Side-chain swaps in an antibody Fv against a Cro/CI family-related protein

The target was a bacterial transcription regulator, a Cro/CI family-related protein.

Target sequence: MPVDEPHRVLCHLDDLLERRGMTLAALADAVGVTVVNLSVLKNNRAKAVRFSTLTAICEALDCAVGELFTIAPE

Starting Fv, numbered sequentially along each chain: VH: EVKLQESGGGLVQPGGSLKLSCATSGFTLSSYFMYWVRQTPEKRLEWVAYITGLLGLKYYPDTVKGRFTISRDNAKNTLYLQMSRLKSEDTAMYYCARKDQLTRKLYWGQGTTVTVSS VL: DIVLTQSPSSLSASLGDTITITCHASQNVYDYLSWYQQKPGNIPKLLIYKTSNLNTGVPSRFSGSGSGTGFTLTISSLQPEDIATYYCQQSLGGKLTFGGGTKLEIK

Backbone model:
Amino acid sequence: MPVDEPHRVLCHLDDLLERRGMTLAALADAVGVTVVNLSVLKNNRAKAVRFSTLTAICEALDCAVGELFTIAPE
Amino acid sequence: EVKLQESGGGLVQPGGSLKLSCATSGFTLSSYFMYWVRQTPEKRLEWVAYITGLLGLKYYPDTVKGRFTISRDNAKNTLYLQMSRLKSEDTAMYYCARKDQLTRKLYWGQGTTVTVSS
Amino acid sequence: DIVLTQSPSSLSASLGDTITITCHASQNVYDYLSWYQQKPGNIPKLLIYKTSNLNTGVPSRFSGSGSGTGFTLTISSLQPEDIATYYCQQSLGGKLTFGGGTKLEIK
Repeated sequence: MPVDEPHRVLCHLDDLLERRGMTLAALADAVGVTVVNLSVLKNNRAKAVRFSTLTAICEALDCAVGELFTIAPE
Repeated sequence: EVKLQESGGGLVQPGGSLKLSCATSGFTLSSYFMYWVRQTPEKRLEWVAYITGLLGLKYYPDTVKGRFTISRDNAKNTLYLQMSRLKSEDTAMYYCARKDQLTRKLYWGQGTTVTVSS
Repeated sequence: DIVLTQSPSSLSASLGDTITITCHASQNVYDYLSWYQQKPGNIPKLLIYKTSNLNTGVPSRFSGSGSGTGFTLTISSLQPEDIATYYCQQSLGGKLTFGGGTKLEIK
């Protein structure tokens, strides 16, 4: 099914965390998820993210969804 | 067209309370970070509250924390600022503003004047 | 908190001059810096957003430059309508801060 298929989604969480001066741990606490779950996302290893989690991340980072994710060219 | 109009300002004594309103139109209120920004008589600009978009998280600088409360009524397209235990240094023109997350532009209302004086 | 320091606080110049106003941020704000113009009795009007992008309807004699901690607003060919106070503003995160303003007068 689609979640096991290759994808070209790139997560820019590292850059956004740096720009906002926020630690991964602080974001995890603000969003209500584990640091491990955010680390999987940060390192482009996530298969999915719930829209509610996505909303919380973007509001905590004060960013648009399109700043958090892009599609790698291919 | 984005429109923001503040109301509810006036003259109050120190220790008093006021509730400001900001009527909005031309956008979905709950989709944007919304701010109260004030301009003092010395022309200094400073934020005093903001509320995030969908989640509605609320933030305040230490100078007003515990005295000011931002809120919104999405059905009425209205943003509020409840101010209590007012001090003379709270005298200012109060603006509501909408922030665009991508461009970082602020869209300003017309302002409402709050004067705290004996 | 990110502090913005504008220089100069006031400036007197002649019509047709080119002037610069600087804004220094106490920490890196990347390109999240805007410039506003406020004429007496009016609300702040956006001139430049994200360092160098001209807002719609703003004359091209206004320009912005910089990055990180140092930013400049340049106004060329000064016109009488440019009499105003100018503010820089950062929006790196949710907490907005403003410079102290630069009052421009025309001789």

All structures here were predicted, and every verdict on binding was computed from their interfaces rather than measured.

The first variant paired VH F33Y with VH L55N and was predicted to impair binding severely relative to the starting design, the initial reference. VH F33 in CDR-H1 had rested against target E59 and D62. VH L55 in CDR-H2 had lain against target A56 and E59, with its backbone hydrogen-bonded to E59. Both swaps added polarity, but the variant could not be placed reliably, so neither could be singled out.

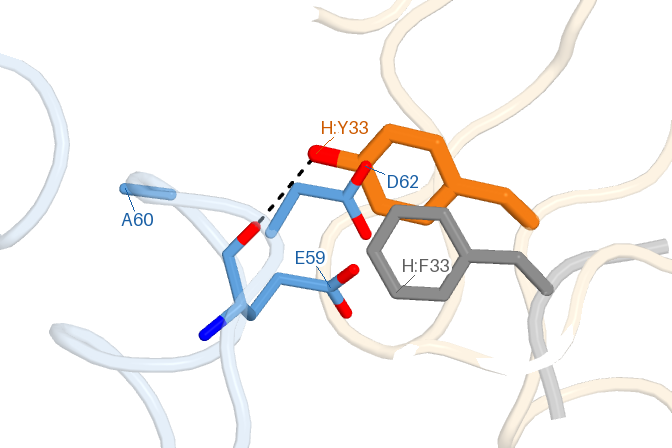
VH F33Y near target E59, A60 and D62, with the old side chain gray, the new one orange and target residues blue. These views use one predicted model apiece and draw its polar contacts as dashes; the text follows the consensus of the predictions, so the two can differ.

Combining VH F33I, G53S and Q101G with VL G93E was computed to be strongly unfavorable. The swaps removed the ring over target E59 and D62, along with the VH Q101 side chain that had hydrogen-bonded to the target C63 backbone. VL G93 had only grazed target R20 and D62, and a glutamate there might have been repelled by the aspartate, although no dependable complex emerged to show it.

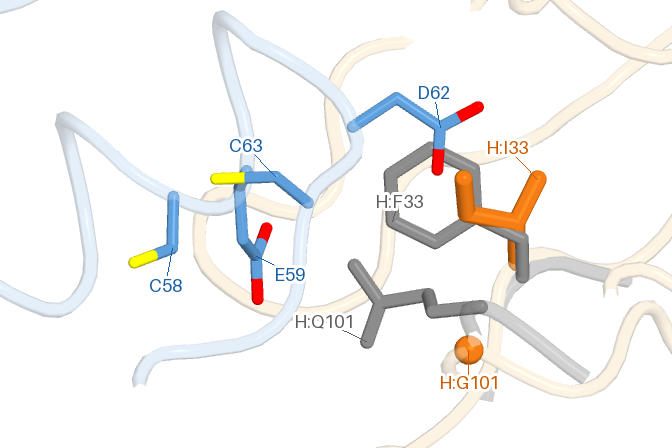
VH Q101G and F33I, overlaid on the reference pose, with target C58, E59, D62 and C63.

VH L54S with VH L102Y was predicted to impair binding, plainly though less drastically. The leucines had contacted target T55 and E67, respectively, and VH L54 had also made a backbone hydrogen bond to target E59. Serine offered less packing surface and tyrosine needed more room, but the uncertain binding mode left the cause open.

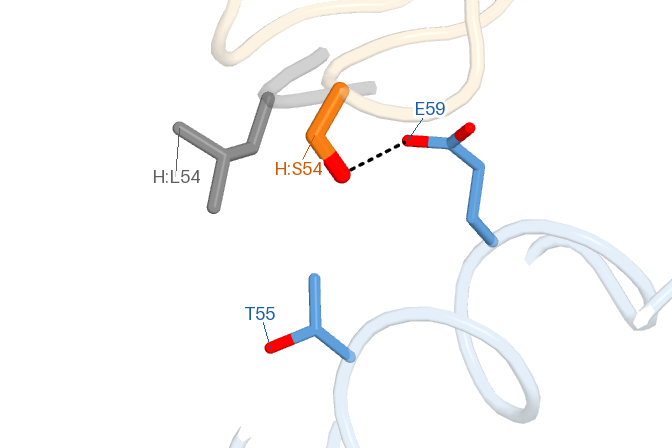
VH L54S beside target T55 and E59.

For VH L55I with VH R104P, the computed outcome was highly unfavorable. VH R104 in CDR-H3, despite sitting near the like charge of target R20, had held target D62 through a salt bridge and a hydrogen bond to its backbone. Proline could supply neither and would constrain the loop. That seemed the larger insult, though isoleucine's branching might also have disturbed CDR-H2, and the model settled on no clear arrangement.

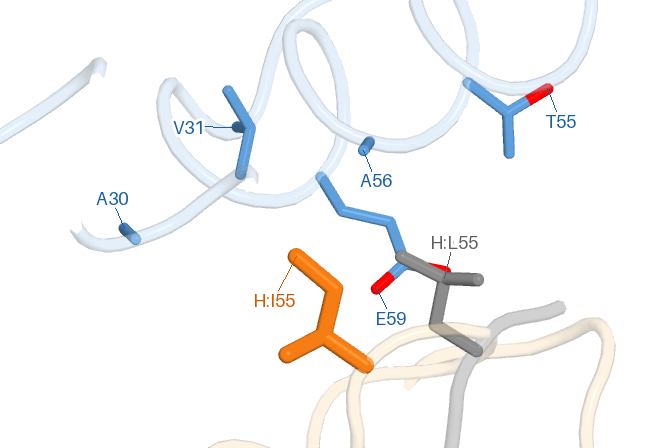
VH L55I among target A30, V31, T55, A56 and E59.

Introducing VH T52W and VH Q101Y was predicted to impair binding greatly. The small VH T52 had both touched and hydrogen-bonded to target E59, while VH Q101 had reached the target C63 backbone. Large rings may have crowded these close polar contacts, although the new geometry was too uncertain to tell.

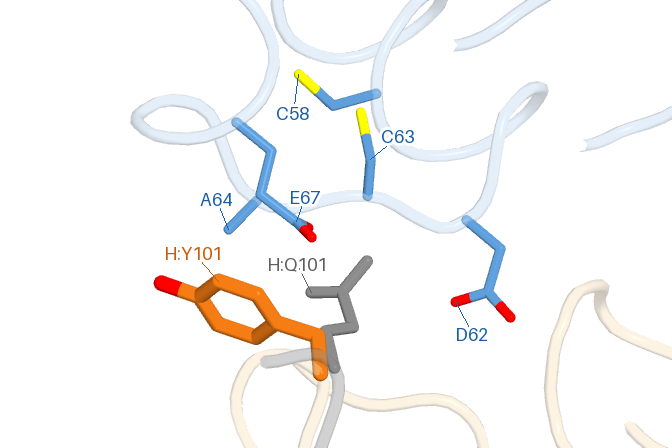
VH Q101Y, superposed on the reference pose, with target C58, D62, C63, A64 and E67.

A variant carrying VH F33W and L102I with VL Y32G and G94Y was computed to be very unfavorable. It enlarged the ring against target E59 and D62 and reshaped the side chain at target E67. In VL, it removed a tyrosine that had brushed target R19, R20 and E67, and added one where glycine had skirted D62. No credible complex resulted, and the four effects could not be separated.

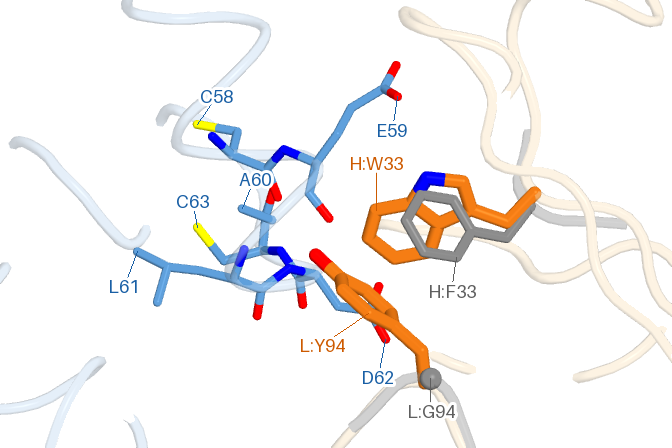
VH F33W and VL G94Y, placed on the reference pose, along target C58 to C63.

VH L55N, this time with VL L92Y, was predicted to impair binding sharply. VL L92 in CDR-L3 had leaned on target R19 and made a backbone hydrogen bond to R20. Again the Fv had no well-defined placement. All three variants replacing VH L55 had now fared badly, suggesting that leucine suited the nonpolar surface at target A56, though each carried a second swap.

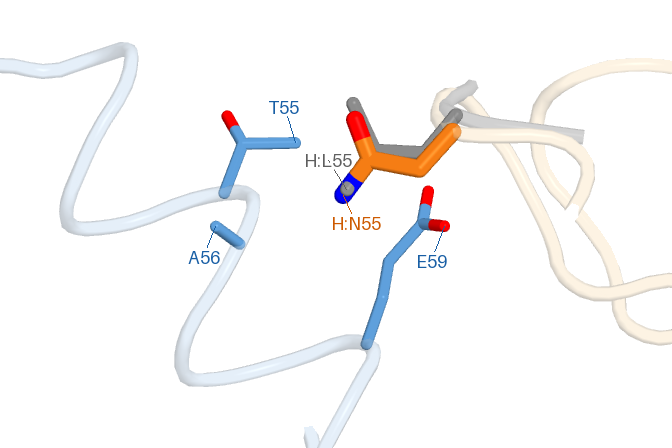
VH L55N, overlaid on the reference pose, near target T55, A56 and E59.

Swapping in VH F33L and VL Y30F was computed to be markedly unfavorable. VH lost the flat ring against target E59 and D62, while VL Y30 in CDR-L1, which had lain against target R19, lost only its hydroxyl. With no trustworthy pose, the contacts did not explain why such conservative changes cost so much.

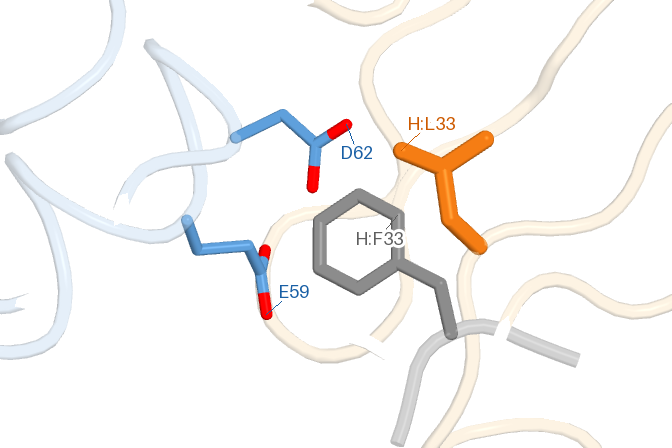
VH F33L next to target E59 and D62.

Together, VH T52G and L54G and VL Y30L and G93Q were predicted to impair binding substantially. The new glycines gave up the threonine's hydrogen bond to target E59 and the leucine's packing on target T55, and probably loosened CDR-H2. VL also lost its ring at target R19 and gained bulk near R20 and D62. The variant's position on the target remained unresolved.

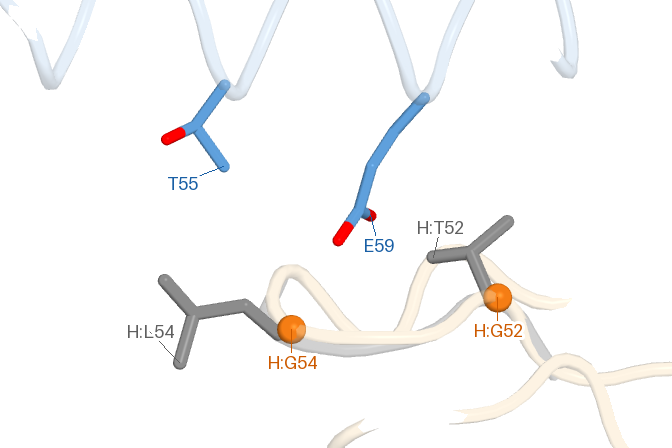
VH L54G and T52G, superposed on the reference pose, with target T55 and E59.

VH K99R with VL L92D was predicted to improve binding. Arginine kept the salt bridge that lysine had made to target D62. The aspartate replaced leucine's packing and backbone hydrogen bond with salt bridges to both target R19 and R20. Matching these adjacent helical arginines with an acid was a plausible source of the gain, though it was not tested alone. Elsewhere, VH L57 settled against target A30 and A60, while VH L54 left target T55 and VH L102 left target E67. This variant became the reference.

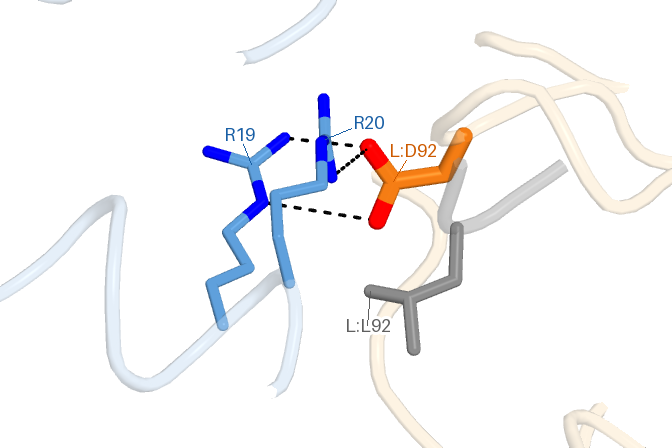
VL L92D with target R19 and R20.

On that background, VH Y50R, G53M and L54K with VL D31N were computed to be favorable. VH positions 53 and 54 retained their backbone hydrogen bonds to target E59, and methionine added packing against it. VH 50 and VL 31 made no persistent target contact before or after. The added positive charge may have suited the acidic patch around target E59 and D62, although no new salt bridge appeared. VH Q101 regained its bond to the target C63 backbone, and VH L102 met target A64. All four swaps were carried into the new reference.

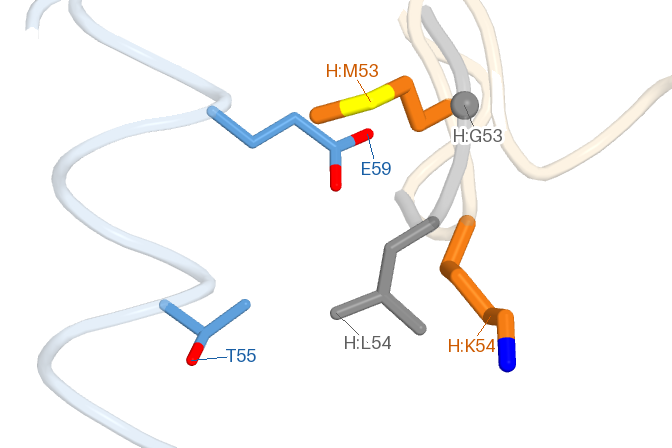
VH G53M and L54K beside target T55 and E59.

Adding VH S31D and VH F33Y left predicted binding essentially unchanged. VH position 31 had no lasting target contact as either residue. The tyrosine stayed against target D62 and traded phenylalanine's packing on target E59 for a hydrogen bond to its backbone. The VH Q101 and L102 contacts disappeared, perhaps offsetting that bond. Tyrosine was thus tolerated in this setting, but the reference stood.

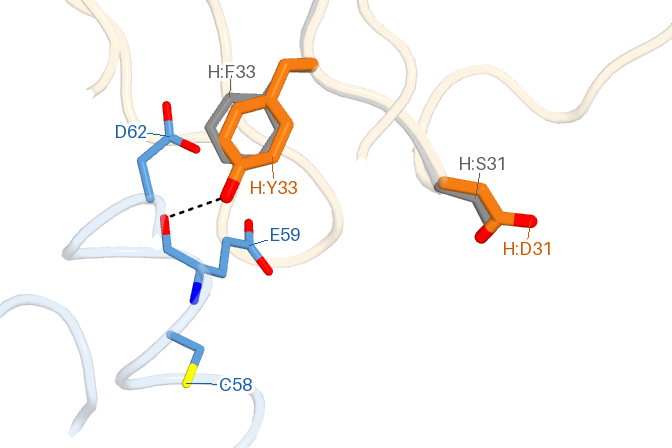
VH F33Y and S31D with target C58, E59 and D62.

A large impairment of binding was predicted for VH T52N with VL G93N. Threonine had hydrogen-bonded and packed to target E59, and glycine had sat at the edge of target R20 and D62. Asparagine could also donate hydrogen bonds, but with a different shape and reach, and no convincing complex formed. Each position had now been changed in three poorly faring variants, hinting at tight spatial limits without isolating either.

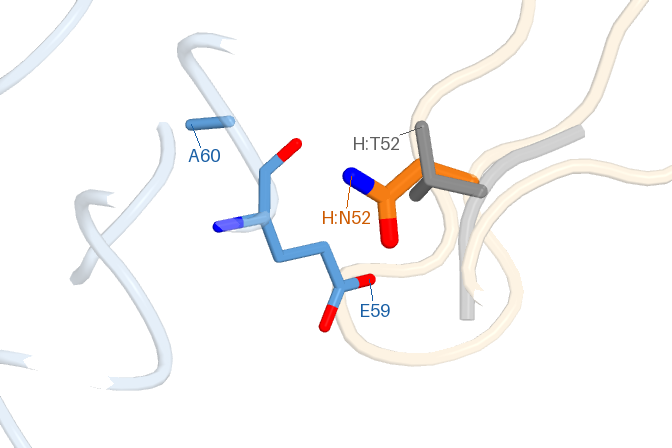
VH T52N, placed on the reference pose, near target E59 and A60.

Pairing VH F33Y with VH Y59E was computed to be favorable. This time the tyrosine hydrogen-bonded to the target E59 backbone while preserving the ring's packing against both E59 and D62. VH Y59 had only brushed target M22, and its replacement made no consistent contact. The VH Q101 and L102 contacts were again lost. Since VH F33Y had been neutral alongside S31D, the partner swap seemed to matter, perhaps through ring positioning or longer-range electrostatics. Both swaps entered the reference.

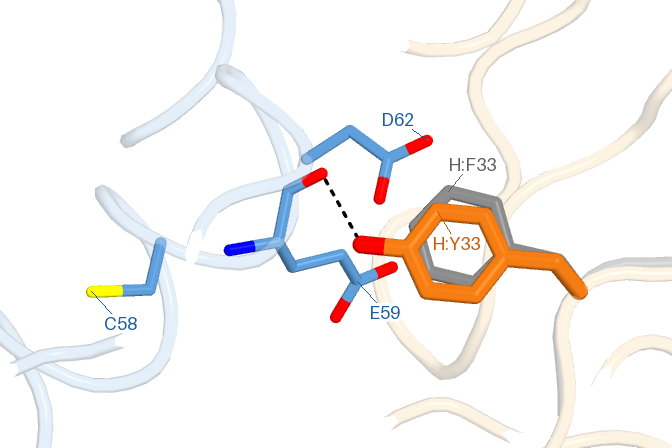
VH F33Y with target C58, E59 and D62.

VL D92G with VL G94M was predicted to impair binding heavily. The salt bridges from VL D92 to target R19 and R20 gave way to a backbone hydrogen bond to R20. Methionine packed against target R20 and M22, but the backbone hydrogen bond from VL G94 to target D62 was gone. The new packing apparently could not repay those polar losses, and the reference was retained.

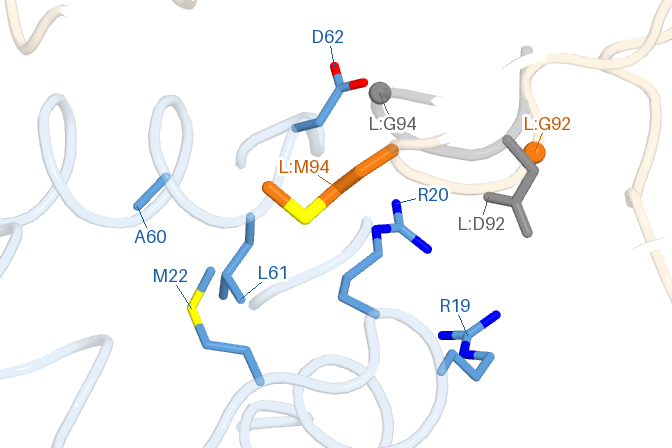
VL G94M and D92G with target R19, R20, M22, A60, L61 and D62.

The best design combined VH F33Y, Y50R, G53M, L54K, Y59E and K99R with VL D31N and L92D. It had a confidently modelled interface and was predicted to bind far better than the starting Fv.

Final sequence: VH: EVKLQESGGGLVQPGGSLKLSCATSGFTLSSYYMYWVRQTPEKRLEWVARITMKLGLKEYPDTVKGRFTISRDNAKNTLYLQMSRLKSEDTAMYYCARRDQLTRKLYWGQGTTVTVSS VL: DIVLTQSPSSLSASLGDTITITCHASQNVYNYLSWYQQKPGNIPKLLIYKTSNLNTGVPSRFSGSGSGTGFTLTISSLQPEDIATYYCQQSDGGKLTFGGGTKLEIK

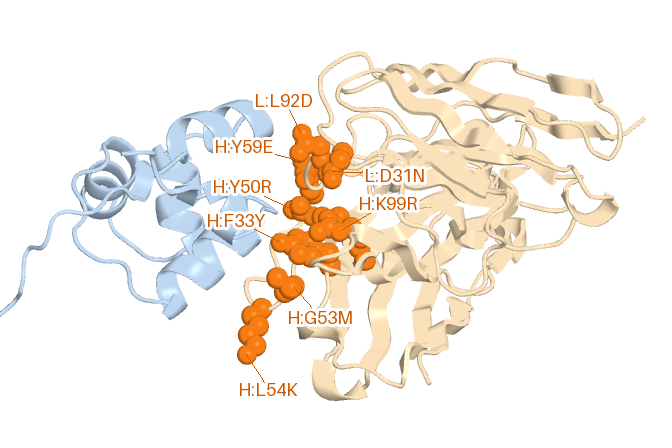
The whole final complex, with the target pale blue, the binder pale orange and side chains differing from the start as orange spheres.

The predictions favored a binder built around three charged features of the target. Target E59 was held by the small hydroxyl side chain of VH T52, the backbone of VH 53 to 55, and packing from VH M53 and an aromatic ring at VH 33, where tyrosine added a hydrogen bond. Target D62 called for positive side chains, here VH R99 and R104, and a backbone bond from VL G94. Target R19 and R20 suited an acid at VL 92, with VL Y30 against R19. Around these, VH L55 and L57 covered the target's small nonpolar A30, A56 and A60, and VL Y32 hydrogen-bonded to target E67.

Although swaps were always tested in combination, the predictions argued against replacing VH T52 or L55, putting aliphatic residues or tryptophan at VH 33, placing proline at VH 104, enlarging the glycines at VL 93 and 94, or trading the salt bridges for nonpolar packing.